# Editing a minibinder against lysozyme

A tyrosine sits in a loop of the target, lysozyme, among small alanine and glycine residues. The site also takes in two strand arginines, a lysine and a short helix. A 75-residue minibinder meets this surface with its third and fourth helices.

Target sequence: MSKPMRYLVIHCTATKAGREVTSEEIRRWHTAPKSKGGRGWKQVGYTDLFHLDGSVERLVGNNEDAQVDPWEITNGAAGYNSISRHIVYAGGLDAQGNPADTRTEAQKTALKRYVQDFNRRFPAIRIVGHHQLNPGKACPSFDVRAWLSSFGIKQ

Starting binder: SLRRFRRRFREMMRGRASPERLEEFFRALEEALAGGDDALDRFMDFALDFFEEDDELIDRFLDIFPELRRELARQ

Structure prediction before any mutation:
């Protein structure tokens, strides 16, 4: 049964600045068996991946309405997945492996365009960072509320 | 703590749910916290149905749940 979407959740891959991430890596990290170093999930955690050059790759099909259908669910945040869409940028750690805003200028432009379009289409759906749903995490390694506010989107 | 959440939740639901329905909610929450990630996703579906599409109650619940979940998981 589909549910009304409540969140667009922004994530980072928790990889170092400048390291590209492929969809194949995300699928392996999330769906490979735990015995092979994966998380053993039945589906990846994210709908859209933002590459270092700002290109956006769709990982899981979506019909672009305000409902989350069962086949659209991705596993980005336990407890929220039936009411959320998850998007992710490659990055989130500095050279020392500490959380940092590593978004390239191209990623910032693409993310801004995406969230502005999303907010225009779905003004009732809240746009949040992963750490706002899981306070123990640094993901997505930048202040999403402050970022959205800087171009006029209130969470 | 769970006791503080129970008190706050009862206040939020004053006049909107019987004591029996409130206890059903608390049992479902405790079971989900003892389960894995799938149990948490099922609990959210249960919670949304419990609020019978009352968006104001749902929004209030969603505002407090992340921190409550973190606090209860550490106990």
């Amino acid at each position: 049964m589909s549910k009304p979407m409540r969140y667009l959740v922004i994530h980072c891959t928790a990889t170092k600045a400048g390291r590209e991430v492929t969809s194949e890596e995300i699928r392996r990290w999330h769906t490979a068996p735990k015995s092979k170093g994966g998380r053993g999930w039945k589906q990846v955690g994210y709908t859209d991946l933002f590459h270092l050059d700002g290109s956006v790759e769709r990982l899981v099909g979506n019909n672009e309405d305000a409902q989350v259908d069962p086949w659209e669910i991705t596993n980005g945040a336990a407890g929220y997945n039936s009411i959320s869409r998850h998007i992710v940028y490659a990055g989130g750690l500095d050279a020392q492996g500490n959380p940092a805003d590593t978004r390239t200028e191209a990623q910032k432009t693409a993310l801004k365009r995406y969230v502005q379009d999303f907010n225009r289409r779905f003004p009732a759906i809240r746009i949040v960072g992963h750490h706002q749903l899981n306070p123990g995490k640094a993901c997505p390694s930048f202040d999403v509320r402050a970022w959205l506010s800087s171009f006029g989107i209130k969470q | 703590s769970l006791r503080r959440f129970r008190r706050r939740f009862r206040e939020m639901m004053r006049g909107r749910a019987s004591p029996e329905r409130l206890e059903e909610f608390f049992r479902a929450l405790e079971e989900a916290l003892a389960g894995g990630d799938d149990a948490l996703d099922r609990f959210m579906d249960f919670a949304l149905d419990f609020f019978e599409e009352d968006d104001e109650l749902i929004d209030r619940f969603l505002d407090i749940f992340p921190e409550l979940r973190r606090e209860l998981a550490r106990q």

All structures and binding effects here are model predictions, not experimental findings. Each trial is made from, and compared with, the best design so far. Edited residues always belong to the binder.

## Trial 1

Q: In helix 3, Asp41 hydrogen-bonds to the backbone of target Gly79, Tyr80 and Asn81, and Met44 rests on target Gly79 and Ile83. Would you estimate that Asp41→Thr + Met44→Leu strengthens, weakens or preserves binding?

A: Weakens it greatly, by this estimate. The variant cannot be placed reliably on the target. Threonine probably cannot replace a carboxylate that reaches several backbone groups, though either edit could be responsible.

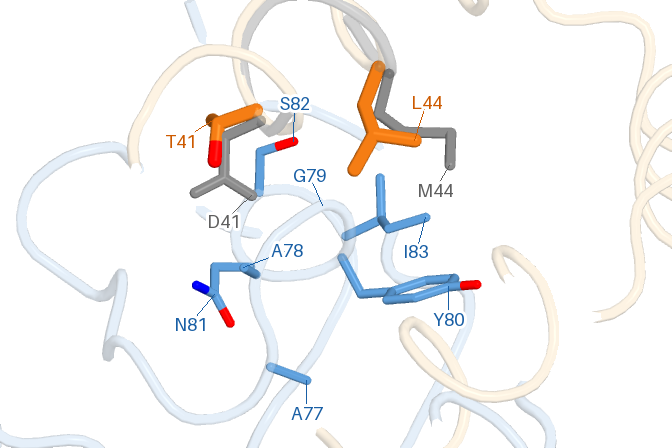
Asp41→Thr + Met44→Leu overlaid on the earlier pose near target Gly79, Tyr80 and Ile83, with old side chains gray, new ones orange and target residues blue. Each close-up shows one of several predicted models, with close polar atoms joined by dashes; the text goes by what most predictions agree on, which may be fewer bonds.

## Trial 2

Q: Met44 and, faintly, Leu48 touch target Ile83; Ile58 lies against target Arg6, and Glu67 grazes target Pro135. Is predicted binding increased, decreased or unchanged by Met44→Leu + Leu48→Val + Ile58→Thr + Glu67→Asp?

A: Decreased, in the prediction, with no dependable pose. Every replacement shortens a side chain, which may leave gaps at the interface.

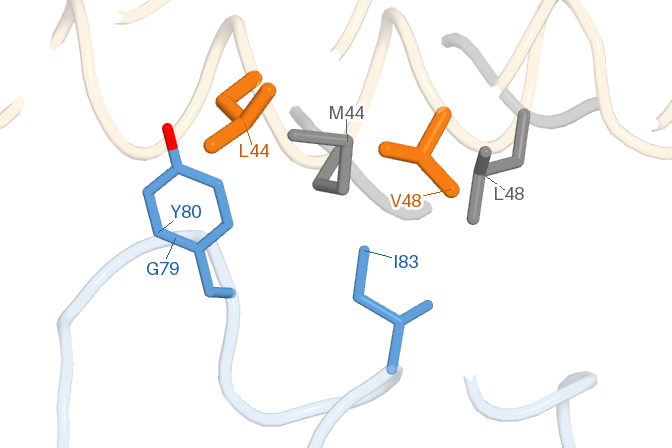
Met44→Leu + Leu48→Val near target Gly79, Tyr80 and Ile83.

## Trial 3

Q: Phe65, in helix 4, leans on target Tyr80. If Phe65→Tyr were made, would you expect a stronger or weaker binder?

A: Much weaker, as modelled, and its position is uncertain. The only addition is a hydroxyl, so this spot may lack room or a partner for a polar group.

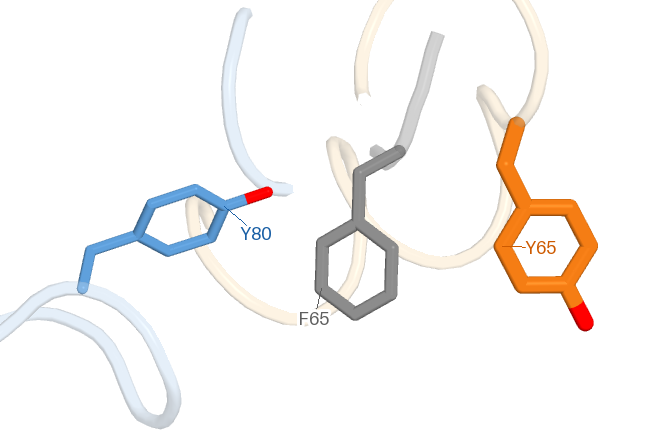
Phe65→Tyr overlaid on the earlier pose beside target Tyr80.

## Trial 4

Q: Asp41 bonds to the target's Tyr80 loop, Leu48 and Leu62 brush target Ile83, and Arg70 rests on target Pro135. Is Asp41→Ser + Leu48→Ile + Leu62→Met + Arg70→Asn predicted to bind more tightly than the best design so far?

A: No; predicted binding is far weaker, and no clear arrangement emerges. Serine lacks aspartate's charge and reach, a plausible cause, but the edits cannot be separated.

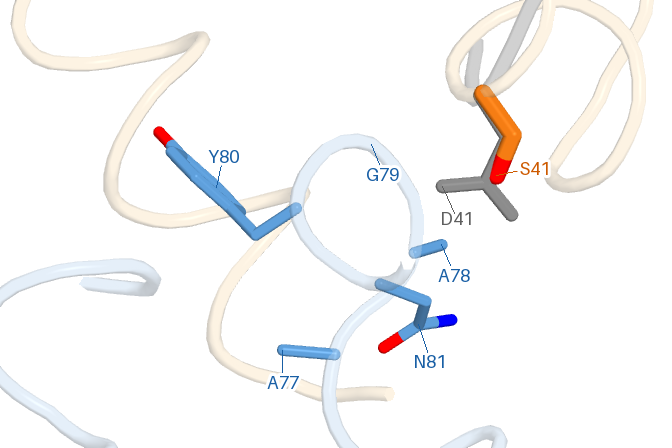
Asp41→Ser overlaid on the earlier pose beside target Gly79, Tyr80 and Asn81.

## Trial 5

Q: Asp45 touches target Lys3 and hydrogen-bonds to target Ser82, while Leu62 skims target Arg6, Tyr7 and Ile83. Estimate whether Asp45→Val + Leu62→Ile improves, impairs or maintains binding.

A: Likely impairs it severely; the model finds no convincing fit. Valine's side chain cannot hydrogen-bond, and both new residues branch close to the backbone, which may suit these helices poorly.

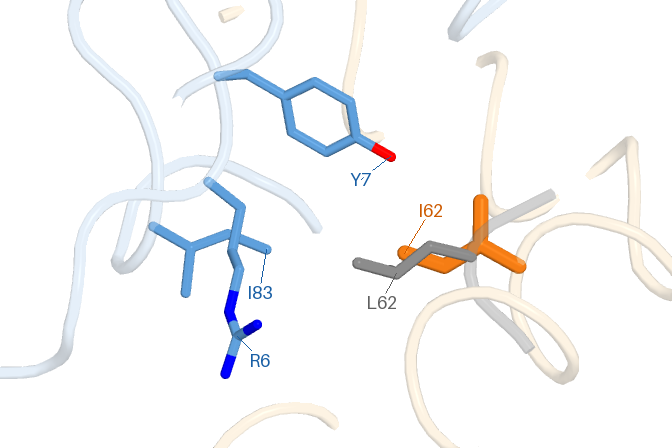
Leu62→Ile overlaid on the earlier pose near target Arg6, Tyr7 and Ile83.

## Trial 6

Q: Asp41 holds the backbone of the target's Tyr80 loop, and Arg70, in helix 4, meets target Pro135. What is your best estimate for Asp41→Thr + Arg70→Phe: does it strengthen, weaken or preserve binding?

A: Weakens it sharply, by this estimate, leaving the pose unresolved. Lost loop hydrogen bonds are again a possible reason, but the phenylalanine could also contribute.

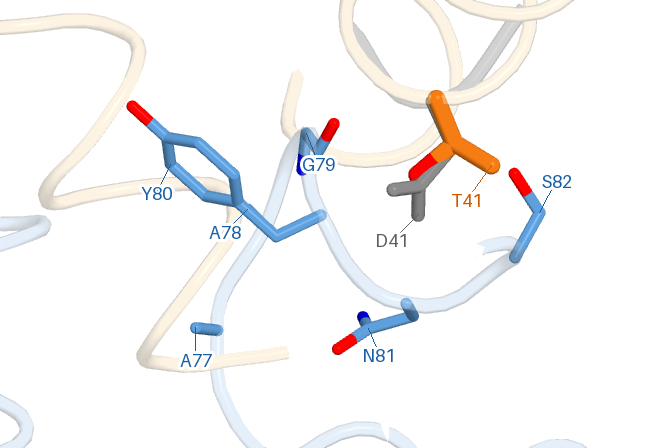
Asp41→Thr overlaid on the earlier pose beside target Gly79, Tyr80 and Asn81.

## Trial 7

Q: Leu40 just reaches target Gly79, and Met44 covers Gly79 and Ile83. Classify predicted binding after Leu40→Phe + Met44→Ala as increased, decreased or unchanged.

A: Greatly decreased, as computed, without a trustworthy placement. Alanine gives up methionine's long nonpolar surface, and a ring one helical turn away may be unable to compensate.

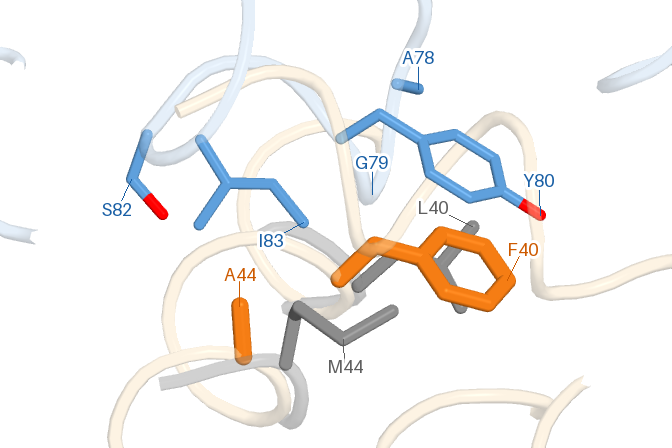
Leu40→Phe + Met44→Ala overlaid on the earlier pose near target Gly79, Tyr80 and Ile83.

## Trial 8

Q: Leu62 lightly touches target Arg6, Tyr7 and Ile83, and Phe65 sits against target Tyr80. Would you expect Leu62→Glu + Phe65→Tyr to give a stronger or weaker binder?

A: Far weaker, by prediction, with no settled pose. Tyr65 was already costly alone, so this says little about glutamate, except that it brings no rescue.

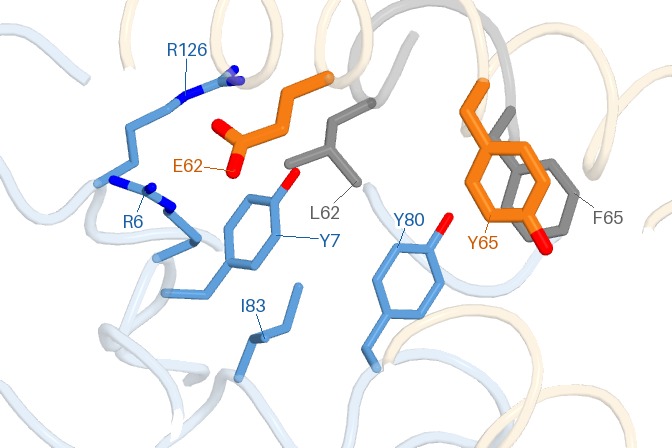
Leu62→Glu + Phe65→Tyr near target Arg6, Tyr7, Tyr80 and Ile83.

## Trial 9

Q: Asp63 forms a salt bridge with target Arg126, and Arg70 lies on target Pro135. Does the Asp63→Asn + Arg70→Lys variant bind more tightly in the model?

A: No; modelled binding is weaker and the placement doubtful. Asparagine keeps aspartate's shape without its charge, so the salt bridge may matter, although the lysine's share is unknown.

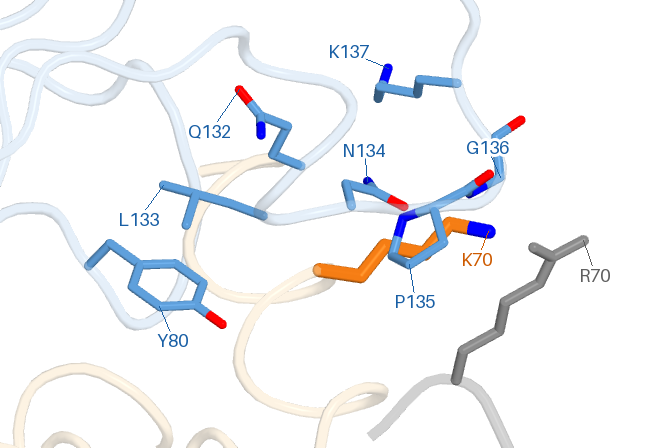
Arg70→Lys overlaid on the earlier pose near target Leu133, Asn134 and Pro135.

## Trial 10

Q: Arg70 contacts target Pro135. Estimate whether Arg70→Phe alone improves, impairs or maintains binding.

A: Likely impairs it greatly. Aromatic rings often sit well on proline, but with no reliable pose, contacts cannot explain this result. The starting binder remains the best design so far.

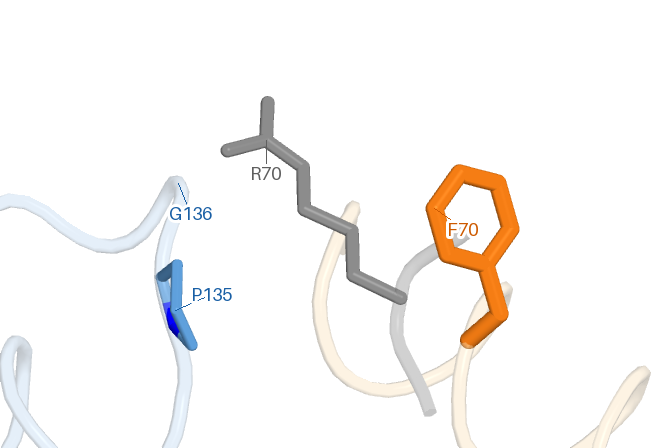
Arg70→Phe beside target Pro135 and Gly136.

## Trial 11

Q: Pro66, within helix 4, touches target Leu133 and Pro135. By your estimate, does Pro66→Ile strengthen, weaken or preserve binding?

A: Strengthens it greatly, by this estimate, and the edit is carried forward. Ile66 keeps Leu133 and trades Pro135 for Tyr80, linking two parts of the target through nonpolar contact. Replacing proline also supplies a backbone NH, which may steady the helix.

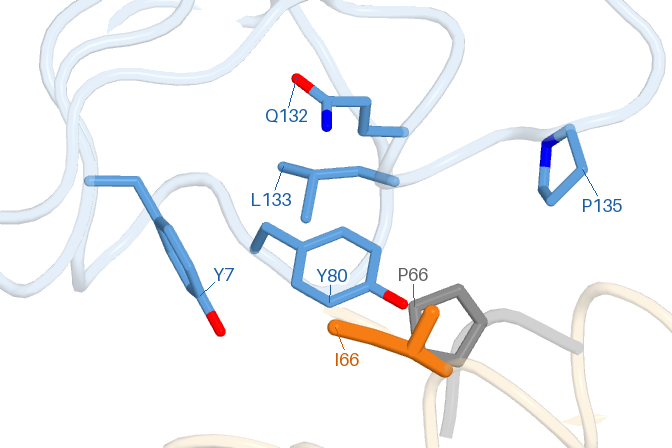
Pro66→Ile near target Tyr80, Leu133 and Pro135.

## Trial 12

Q: Arg42 has no lasting target contact, Asp49 pairs with target Lys3, Arg69 hydrogen-bonds to the backbone of target Ala78, and Arg70 touches target Pro135. Is predicted binding increased, decreased or unchanged by Arg42→Glu + Asp49→Glu + Arg69→Gln + Arg70→Phe?

A: Increased, in the prediction, and all four edits are kept. Phe70 spreads across target Gln132, Leu133, Asn134 and Pro135, and Gln69 hydrogen-bonds to Tyr80. Binder Ala73 gains Pro135, Leu40 leaves Ala78, and neither glutamate holds a steady target contact.

No single edit can take the credit. Phe70 fared badly while Pro66 was present, so its value probably depends on its neighbors, perhaps Ile66 or Gln69.

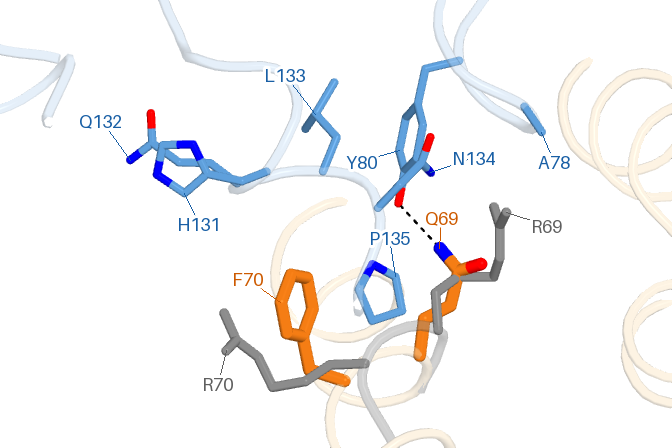
Arg69→Gln + Arg70→Phe near target Ala78, Tyr80 and Gln132 through Pro135.

## Trial 13

Q: Asp41 bonds to target Gly79, Tyr80 and Asn81, and Phe70 covers target Gln132 through Pro135. If Asp41→Asn + Phe70→Ile were made, would you predict a stronger or weaker binder?

A: Much weaker, as modelled. Asn41 keeps only the Gly79 backbone bond, Ile70 reaches only Pro135, and binder Met44 loses Tyr80 and Ile83. An amide accepts hydrogen bonds less well than a carboxylate, and isoleucine covers less than a ring, so both edits may contribute.

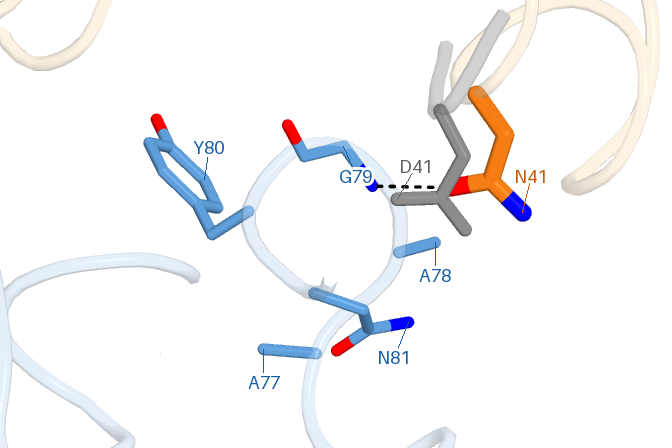
Asp41→Asn beside target Gly79, Tyr80 and Asn81.

## Trial 14

Q: Asp41 grips the target's Tyr80 loop, and Leu48 now lies along target Lys3. Is Asp41→Thr + Leu48→Asp expected to bind more tightly than the best design so far?

A: No; expected binding is far weaker. Thr41 only grazes Ala78 and Gly79, while Asp48 touches Lys3 without forming a salt bridge. Binder Met44 loses Ile83, Asp45 its bond to Ser82, and Phe65 its contact with Tyr80. This spread suggests that Asp41 helps seat the whole loop, though it is not changed alone here.

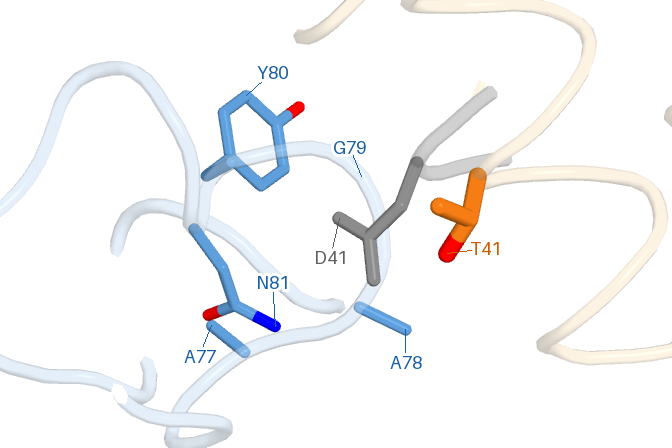
Asp41→Thr beside target Ala78 through Asn81.

## Trial 15

Q: Glu52, in a binder loop, has no persistent target contact, and Asp55, in helix 4, forms a salt bridge with target Arg6. Estimate whether Glu52→Gly + Asp55→Phe improves, impairs or maintains binding.

A: Likely improves it, and both edits carry forward. Phe55 settles on target Pro4, while Gly52 stays clear of the target. Asp41 loses its backbone bond and close fit to Asn81 but keeps another hydrogen bond to it.

A ring on proline may be worth more than this salt bridge, especially as binder Asp59 pairs with Arg6 in the resulting design. Glycine could also help by relaxing the loop.

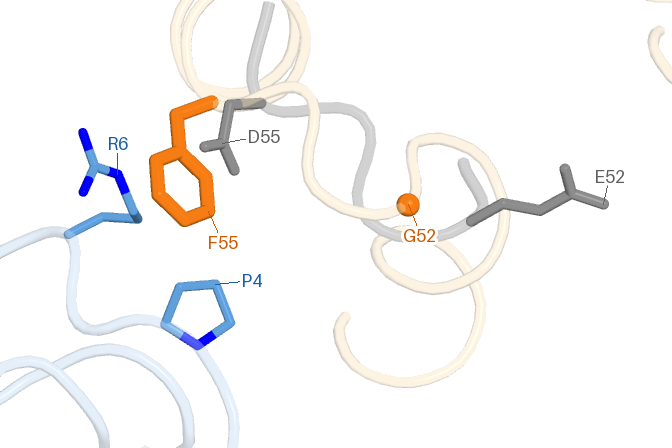
Glu52→Gly + Asp55→Phe with target Pro4 and Arg6.

## Trial 16

Q: Leu62 now sits firmly against target Arg6, Tyr7 and Ile83. Would you estimate that Leu62→Asn strengthens, weakens or preserves binding?

A: Weakens it greatly, by this estimate. Asn62 retains only Tyr7. Binder Gln69 gains Pro135, but Asp41 loses its close contact with Gly79 and its bonds to Tyr80 and Asn81. Leucine's nonpolar bulk apparently fills a space that keeps both helices seated.

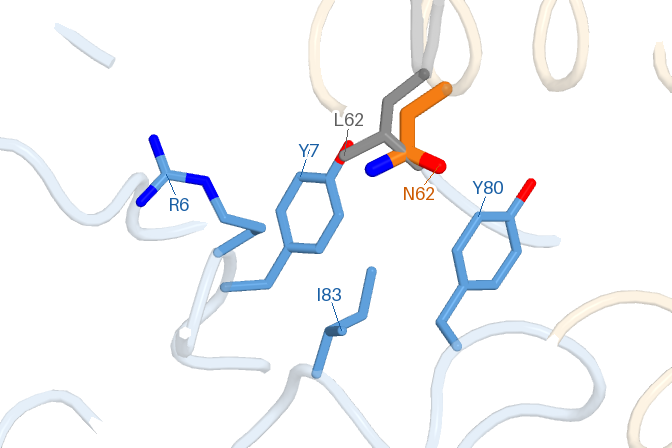
Leu62→Asn near target Arg6, Tyr7, Tyr80 and Ile83.

## Trial 17

Q: Ile58, in helix 4, rests against target Arg6. Classify predicted binding after Ile58→Gln as increased, decreased or unchanged.

A: Decreased, as computed. Gln58 hydrogen-bonds to Arg6 and Asp41 regains its lost Asn81 contacts, but Leu48 leaves Lys3. Nonpolar contact with the arginine seems to be worth more here than a hydrogen bond that must compete with water.

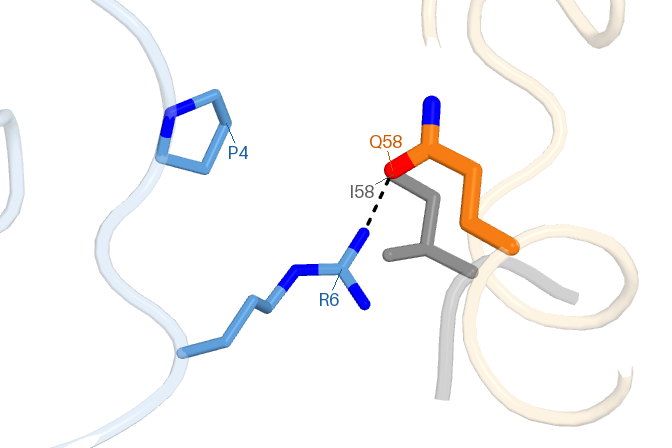
Ile58→Gln near target Pro4 and Arg6.

## What this target wants from a binder

The best design overall comes from trial 15. It is predicted to bind far better than the start, with a confidently modelled interface, and carries Arg42→Glu + Asp49→Glu + Glu52→Gly + Asp55→Phe + Pro66→Ile + Arg69→Gln + Arg70→Phe.

Final binder: SLRRFRRRFREMMRGRASPERLEEFFRALEEALAGGDDALDEFMDFALEFFGEDFELIDRFLDIFIELQFELARQ

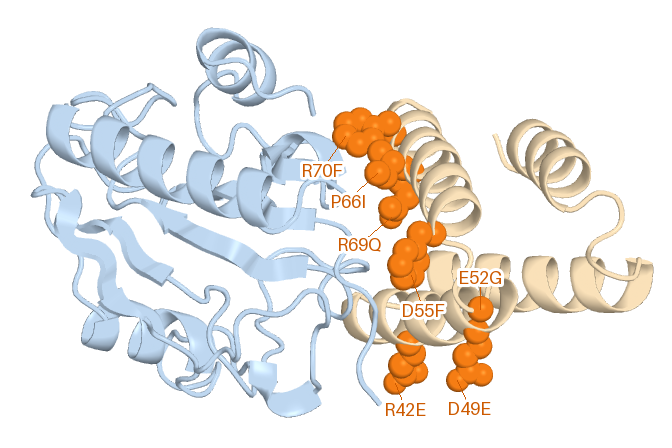
The whole final complex, with the target pale blue, the binder pale orange and side chains that differ from the start as orange spheres.

The predictions favor nonpolar side chains around target Tyr80 and Ile83: binder Met44, Leu62, Phe65 and Ile66. Single edits support isoleucine over proline at 66, phenylalanine over tyrosine at 65 and leucine over asparagine at 62. They also favor isoleucine over glutamine at 58, beside target Arg6.

For the backbone of the Tyr80 loop, the predictions favor aspartate at 41. Every variant replacing it fares far worse, though always alongside other edits. Further polar contacts join binder Asp45 to target Ser82, Asp59 to Arg6, Asp63 to Arg126 and Gln69 to Tyr80, none of them tested alone.

At the edges, the favored design lays Phe55 on target Pro4 and Phe70 on Gln132 through Pro135. Both arrive with other edits, and Phe70 is favored only in designs that also have Ile66 and Gln69.

The predictions argue against proline at 66, polar replacements at 58, 62 and 65, and, less directly, shortening Met44 or removing the carboxylate at 41.